# Mutating a minibinder against a PilT domain protein

The target is a PilT protein domain protein from Acidobacteriaceae.

Target sequence: MRTVVDTNVLLSAIIYSELGSASATNSLVIAAAFGTLTTSAICYAELARRFSNRRNLDALLEQFECAVRGVDESTAFLAGRLFEQYRERGGSRERILADFLIAADAILNADRLLTRDHRFFGTSFDGLVAVAPEDL

Starting binder: SEPTIEEYEAIIREIQRVMANLRRLLARGDLSRRQRRALETGLAHLERTLAETKADLEALKRR

Here is the predicted structure of the unmutated complex.
């Protein structure tokens, strides 16, 4: 099972005084133990906003056996097409390109996306399997 | 903002439920060495989180 995880699950796992943090941690552990766990370079960039020291971010990802995948041209092109199609059907203008890069990475390179934004990712993209931490 | 007593208690129950699930998985006889290490690492993380959360709750109760 190949799992792509987004930023909101990784952030939840490190905020221990919050409801949902243990479920996020459990989902990362399960995904890595019984398959592969990857995050996009886009998610890495979003995480970097919360870390002043790169070594601490890399240690967190290593702890969860979470690899980082760069954005290739096929993923970038699909993301641009998904974003345009979303806008053409009247989708929220609050969604940004980063969301569509994450969706495209999961569609092309994984079996599922692990996210706390399950409503958006679960309903906006054909061929994307989105799961919440509580489902694992 | 800081959790209430009730919120801390809900967080502790969630941690304990997840830890119980990880212990159940660790009892399986068919785990690879990598799978066991990953589950053990996750459980150790949650044990530390539980202890810290309980300490925060105790500190809140004393204020």
């Amino acid at each position: 099972m190949r799992t792509v995880v987004d930023t909101n699950v990784l952030l939840s796992a490190i905020i221990y005084s919050e409801l949902g943090s243990a479920s996020a941690t459990n989902s990362l552990v399960i995904a890595a133990a019984f398959g592969t766990l990857t995050t996009s370079a886009i998610c890495y960039a979003e995480l970097a906003r919360r870390f002043s020291n790169r070594r601490n971010l890399d240690a967190l990802l290593e702890q969860f056996e979470c690899a980082v995948r760069g954005v290739d041209e096929s993923t970038a092109f699909l993301a641009g097409r998904l974003f345009e199609q979303y806008r053409e059907r009247g989708g929220s203008r609050e969604r940004i390109l980063a969301d569509f890069l994450i969706a495209a990475d999961a569609i092309l390179n994984a079996d599922r996306l692990l996210t706390r934004d399950h409503r958006f990712f679960g309903t906006s993209f054909d061929g994307l399997v989105a799961v919440a931490p509580e489902d694992l | 903002s800081e959790p209430t007593i009730e919120e801390y208690e809900a967080i502790i129950r969630e941690i304990q439920r997840v830890m119980a699930n990880l212990r159940r998985l660790l009892a399986r006889g068919d785990l690879s060495r990598r799978q066991r290490r990953a589950l053990e690492t996750g459980l150790a993380h949650l044990e530390r989180t539980l202890a810290e959360t309980k300490a925060d709750l105790e500190a809140l109760k004393r204020r």

All structures and outcomes here are what a structure prediction model expects, and real binding may differ.

## Step 1: Q35->E

Q35->E, in the binder's second helix, came out behind the starting design in the prediction. Glutamine had donated a hydrogen bond to the backbone of target A33 while resting against F34. Glutamate, which has no donor, kept only the F34 contact, and binder H45 also lost touch with target T25. The missing bond may have contributed. The starting design remained the template, meaning the best design so far, on which the next mutation was made.

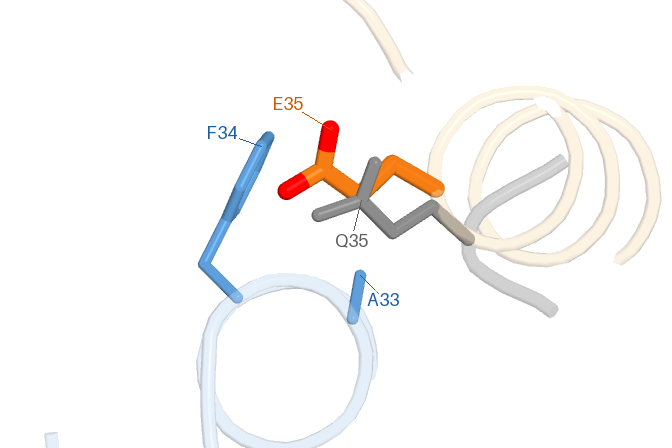
Q35->E beside target A33 and F34, with the old side chain in gray, the new one in orange and target residues in blue. The close-ups each come from a single predicted structure, whose polar contacts are dashed; a bond that most other predictions lack is treated as absent in the text.

## Step 2: N21->Q

With N21->Q in the first helix, the binder came out ahead in the prediction. Asparagine had only grazed target N26, whereas the longer glutamine hydrogen-bonded to it and to the backbone of target L136. Binder E14 gained a bond to the target's S23 backbone and binder L22 met N26, although the second helix lost some contact with target A33 and T25. The gain could reflect this wider shift as much as glutamine's own bonds. Q21 joined the template.

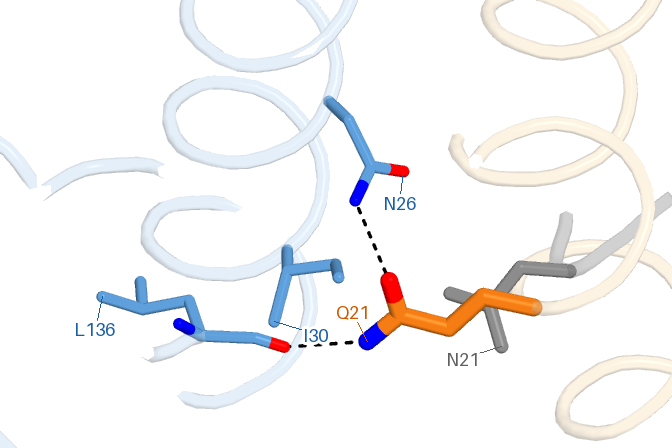
N21->Q with target N26, I30 and L136.

## Step 3: E14->M

The prediction put E14->M, in the first helix, far behind the template. Glutamate had lain against target L19, G20 and A22, hydrogen-bonding to the backbones of G20 and S23 and to the S23 side chain. Methionine merely brushed this patch, and binder Q21 and L22 lost their interactions with target N26.

Backbone NH groups where a loop runs into a helix are good partners for a carboxylate. Losing that fit probably outweighed any relief from removing a negative charge near target E134.

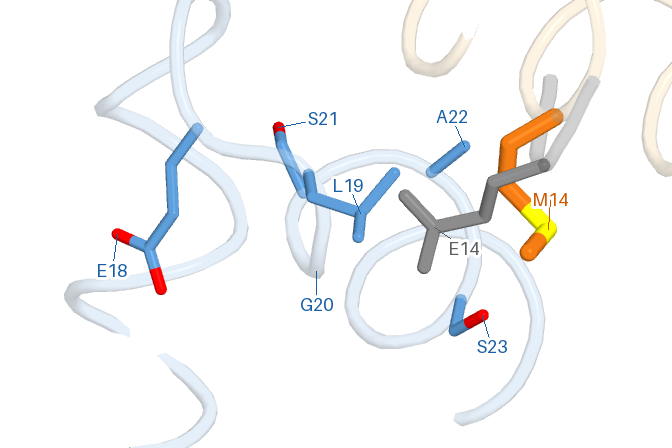
E14->M against the target stretch from E18 to S23.

## Step 4: R34->K

R34->K, in the second helix, fell behind in the prediction. Arginine had formed a salt bridge with target E65 and hydrogen bonds to the backbones of target A32 and A33. Lysine kept the charge but made only a glancing contact with E65. Arginine's broad guanidinium group can reach several acceptors at once, which may have mattered in this template. R34 stayed.

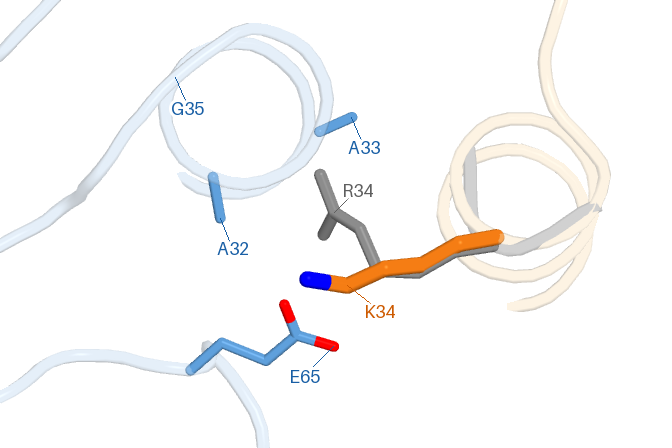
R34->K near target A32, A33, G35 and E65.

## Step 5: V18->N

V18->N moved the design ahead in the prediction. This first-helix valine had sat against target A22 and N26. Asparagine preserved those contacts and added S23, hydrogen-bonding to S23 and N26, while its own backbone also bonded to N26. Binder Q21 picked up target I30 as well. A small amide likely suits this spot because it fills similar space to valine while satisfying polar neighbors. N18 was carried forward.

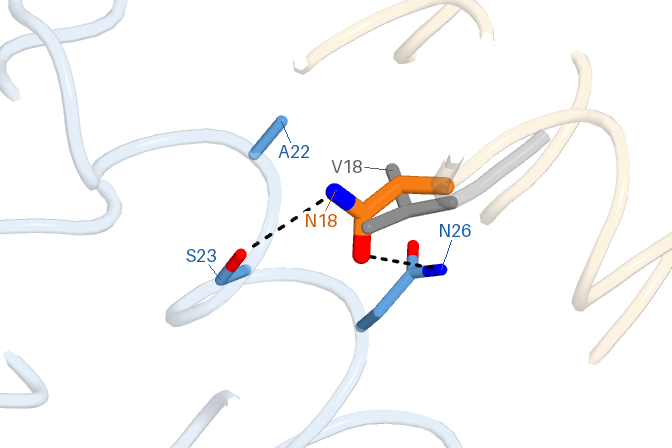
V18->N among target A22, S23 and N26.

## Step 6: E14->Y

Tyrosine at binder position 14, E14->Y, came out behind in the prediction. It covered target L19, G20, A22 and S23 and hydrogen-bonded to S23 and E134, but lacked glutamate's bonds to the G20 and S23 backbones. The second helix gained some packing, while binder N18 lost its bond to target S23, I11 left target E18, and Q21 left target I30. As with methionine, the lost backbone bonds are a plausible cause.

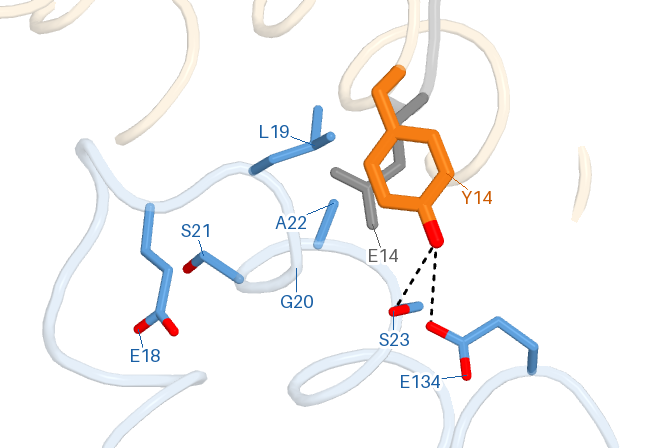
E14->Y with target residues E18 to S23 and E134.

## Step 7: Q35->R

The binder carrying Q35->R trailed the template in the prediction. Arginine retained glutamine's bond to the target A33 backbone and its contact with F34, and added packing against A33. The only loss was between binder R28 and target F34. These contacts do not explain the result well, but they show that keeping the A33 bond was not enough.

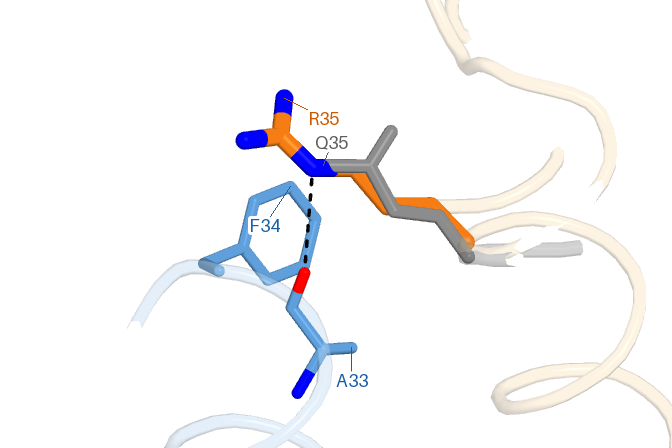
Q35->R next to target A33 and F34.

## Step 8: Q21->T

Q21->T came out about level with the template in the prediction. The short threonine only skimmed target N26 and I30, giving up glutamine's bonds to N26 and the L136 backbone, and binder R28 lost contact with target F34. Those bonds therefore seemed dispensable here, perhaps because binder N18 now engaged N26. The template kept Q21.

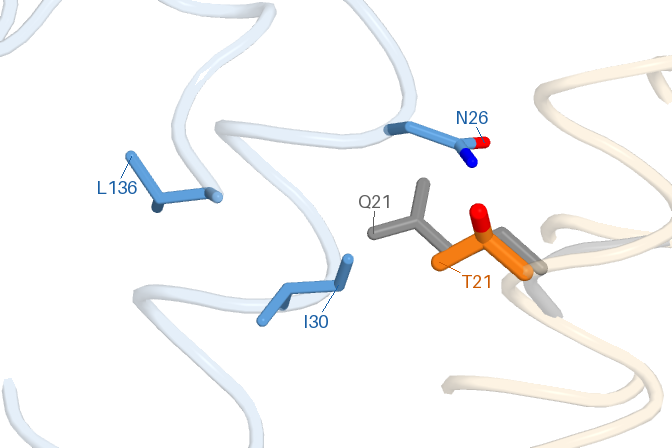
Q21->T facing target N26, I30 and L136.

## Step 9: I11->A

Trimming the first helix with I11->A left the design behind in the prediction. Isoleucine had spanned target E18 and L19, while alanine reached only L19. Binder P3 and Y8 came into contact with L19, but binder E14 lost both that leucine and its bond to the G20 backbone. The backbone of binder N18 also lost its bond to target N26. Isoleucine may help seat the target loop so that these polar interactions line up.

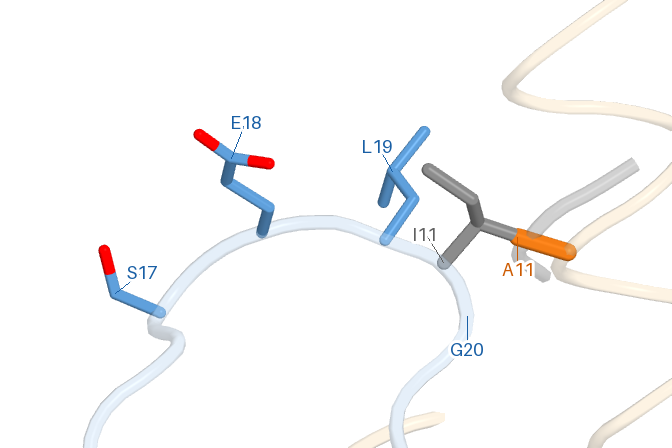
I11->A alongside target S17, E18, L19 and G20.

## Step 10: E52->Q

For E52->Q, in the second helix, the prediction was essentially a tie. Glutamate had touched target Y16 in the starting design but had no consistent partner in this template, and glutamine made only faint contact with Y16. The position appeared too peripheral for its charge to matter much, and E52 was retained.

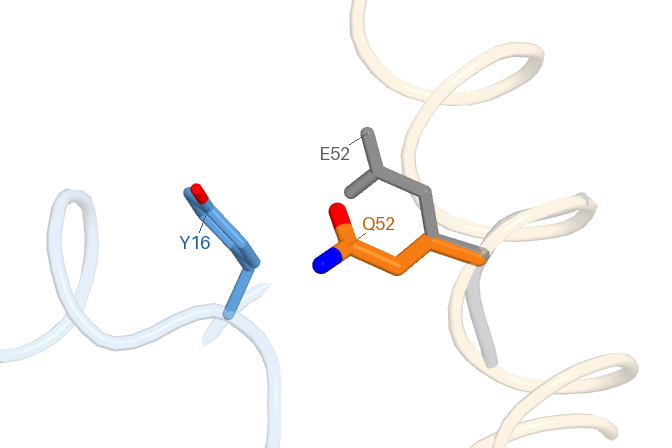
E52->Q near target Y16.

## Step 11: N18->D

N18->D landed far behind in the prediction. Aspartate still lay against target A22 and N26, bonded to S23, and kept the bond from its own backbone to N26. However, asparagine's side-chain bond to N26 was gone. Aspartate also bonded to the S23 backbone, while binder E14 lost its bond to that backbone.

The two side chains are nearly the same shape, but aspartate is charged and cannot donate a hydrogen bond. A likely reading is that it competed with E14, one helical turn away, and crowded negative charge into a small site.

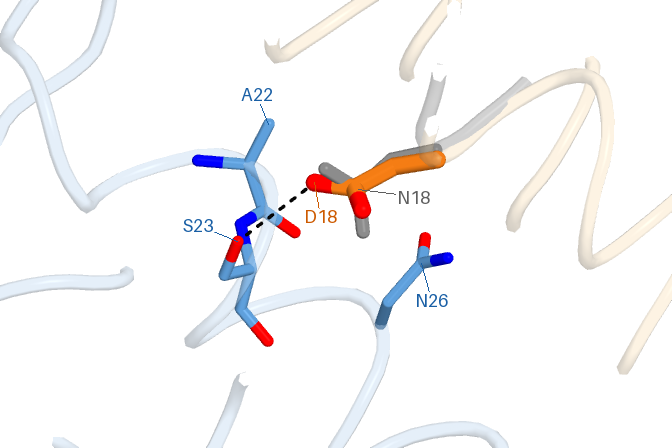
N18->D with target A22, S23 and N26.

## Step 12: T49->R

The prediction placed T49->R, in the second helix, ahead of the template. Threonine had scarcely reached target Y16. Arginine lay along that tyrosine and hydrogen-bonded to target S21, T25 and the backbone of A13. Binder P3 also met target S17, and binder E14 was no longer close to the like charge of target E134. Arginine's length and multiple donors probably let it use polar groups beyond threonine's reach. R49 became part of the template.

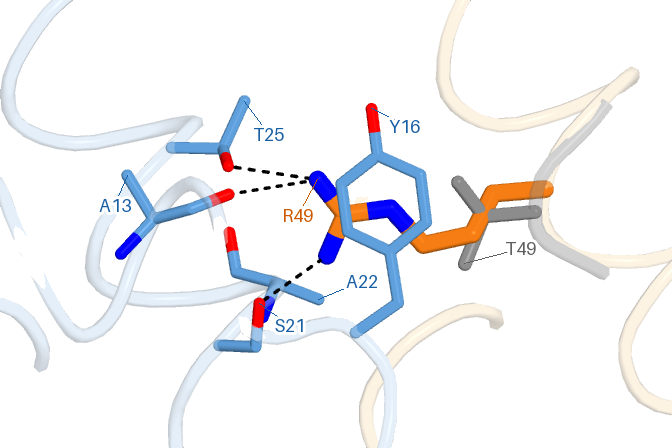
T49->R among target A13, Y16, S21, A22 and T25.

## Step 13: L31->Y

In the loop between the binder's helices, L31->Y came out behind in the prediction. Leucine and tyrosine both rested against target F34, so the larger ring found no new partner. The only other change was that the distant binder I11 lost target E18. The contacts give no clear reason for the setback.

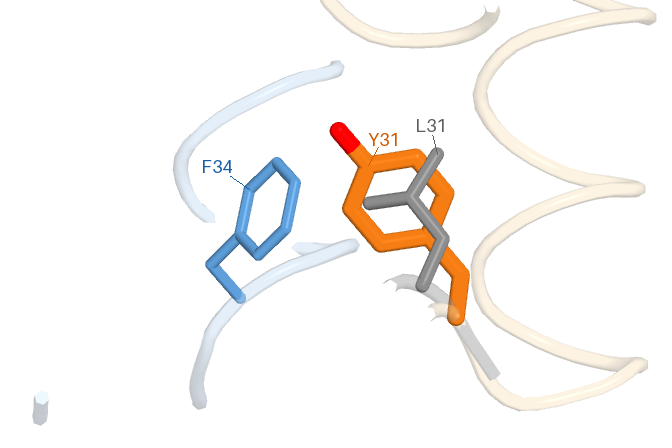
L31->Y against target F34.

## Step 14: R34->K

R34->K, now on a template containing N18 and R49, finished roughly even in the prediction. As in step 4, lysine gave up the salt bridge to target E65 and the bonds to the A32 and A33 backbones, remaining only loosely near E65. The same local loss thus had a different outcome, possibly because the added interactions elsewhere made this end of the interface less important. The template kept arginine.

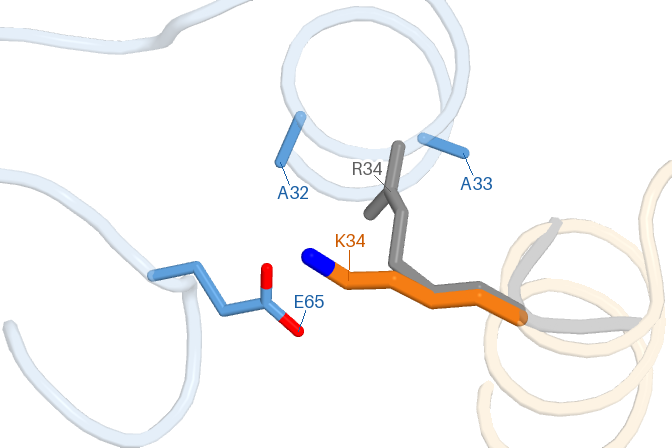
R34->K with target A32, A33 and E65.

## Step 15: E14->K

Reversing the charge with E14->K put the binder behind in the prediction. Lysine touched only target L19 and made none of glutamate's hydrogen bonds to G20 or S23. Binder I11 lost target E18, and binder H45 lost target Y16. An ammonium group cannot accept bonds from backbone NH groups, so this result fits the idea that the site favors a well-placed acceptor.

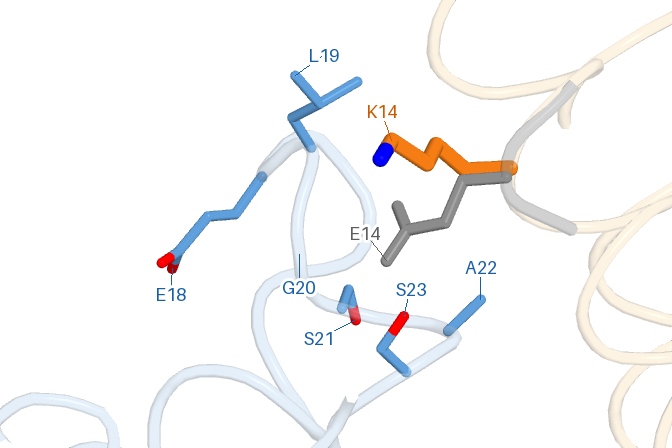
E14->K beside target residues E18 through S23.

## Step 16: I11->Y

I11->Y came out far behind in the prediction. Isoleucine had nestled against target S17, E18 and L19, whereas tyrosine lay against L19 and G20. Binder P3 moved from target S17 to L19, where binder Y8 joined it. As with alanine, binder E14 lost L19 and its bond to the G20 backbone. Both a smaller and a larger residue therefore disturbed the same neighbor, suggesting that shape at position 11 matters for positioning E14.

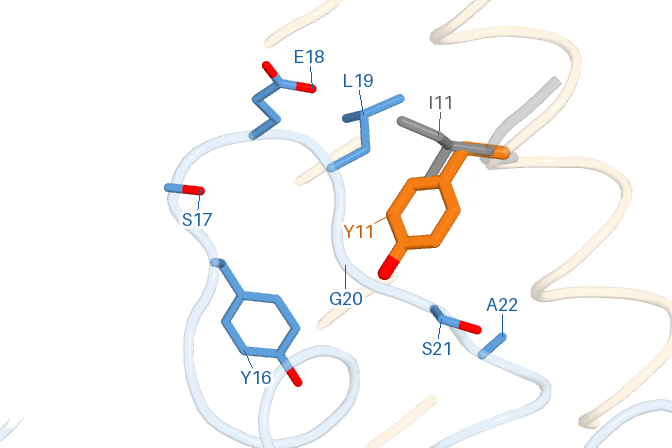
I11->Y along the target stretch from Y16 to A22.

## The final design and what the target favors

The best design was the template from step 12, carrying V18->N, N21->Q and T49->R. It came out far ahead of the starting binder in the prediction, with a confidently modelled interface.

Final binder: SEPTIEEYEAIIREIQRNMAQLRRLLARGDLSRRQRRALETGLAHLERRLAETKADLEALKRR

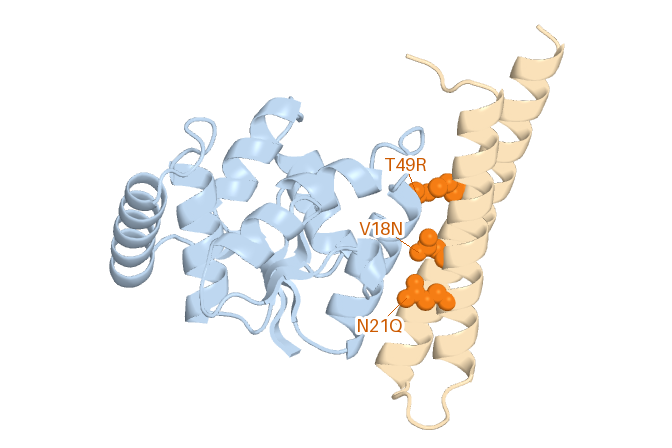
The whole final complex, with the target in pale blue, the binder in pale orange and the side chains that differ from the start as orange spheres.

The predictions favor a first helix closely matched to the target from S17 to N26. That means a branched, medium-sized hydrophobic residue at binder 11, glutamate at 14 for the G20 and S23 backbones, and a neutral amide at 18 for S23 and N26. On the second helix, they favor arginine at 49, lying along target Y16 and donating bonds to A13, S21 and T25.

At the other end, binder L22, L25, L31 and L39 covered the hydrophobic patch of target I30 and F34, although only L31 was varied. Glutamine was preferred at binder 35. Position 21 did better with glutamine than asparagine but later tolerated threonine, the advantage of arginine over lysine at 34 depended on the template, and 52 accepted glutamine.

The predictions argue most strongly against aspartate at binder 18, methionine at 14 and tyrosine at 11. They also disfavor alanine at 11, tyrosine or lysine at 14, tyrosine at 31, and glutamate or arginine at 35.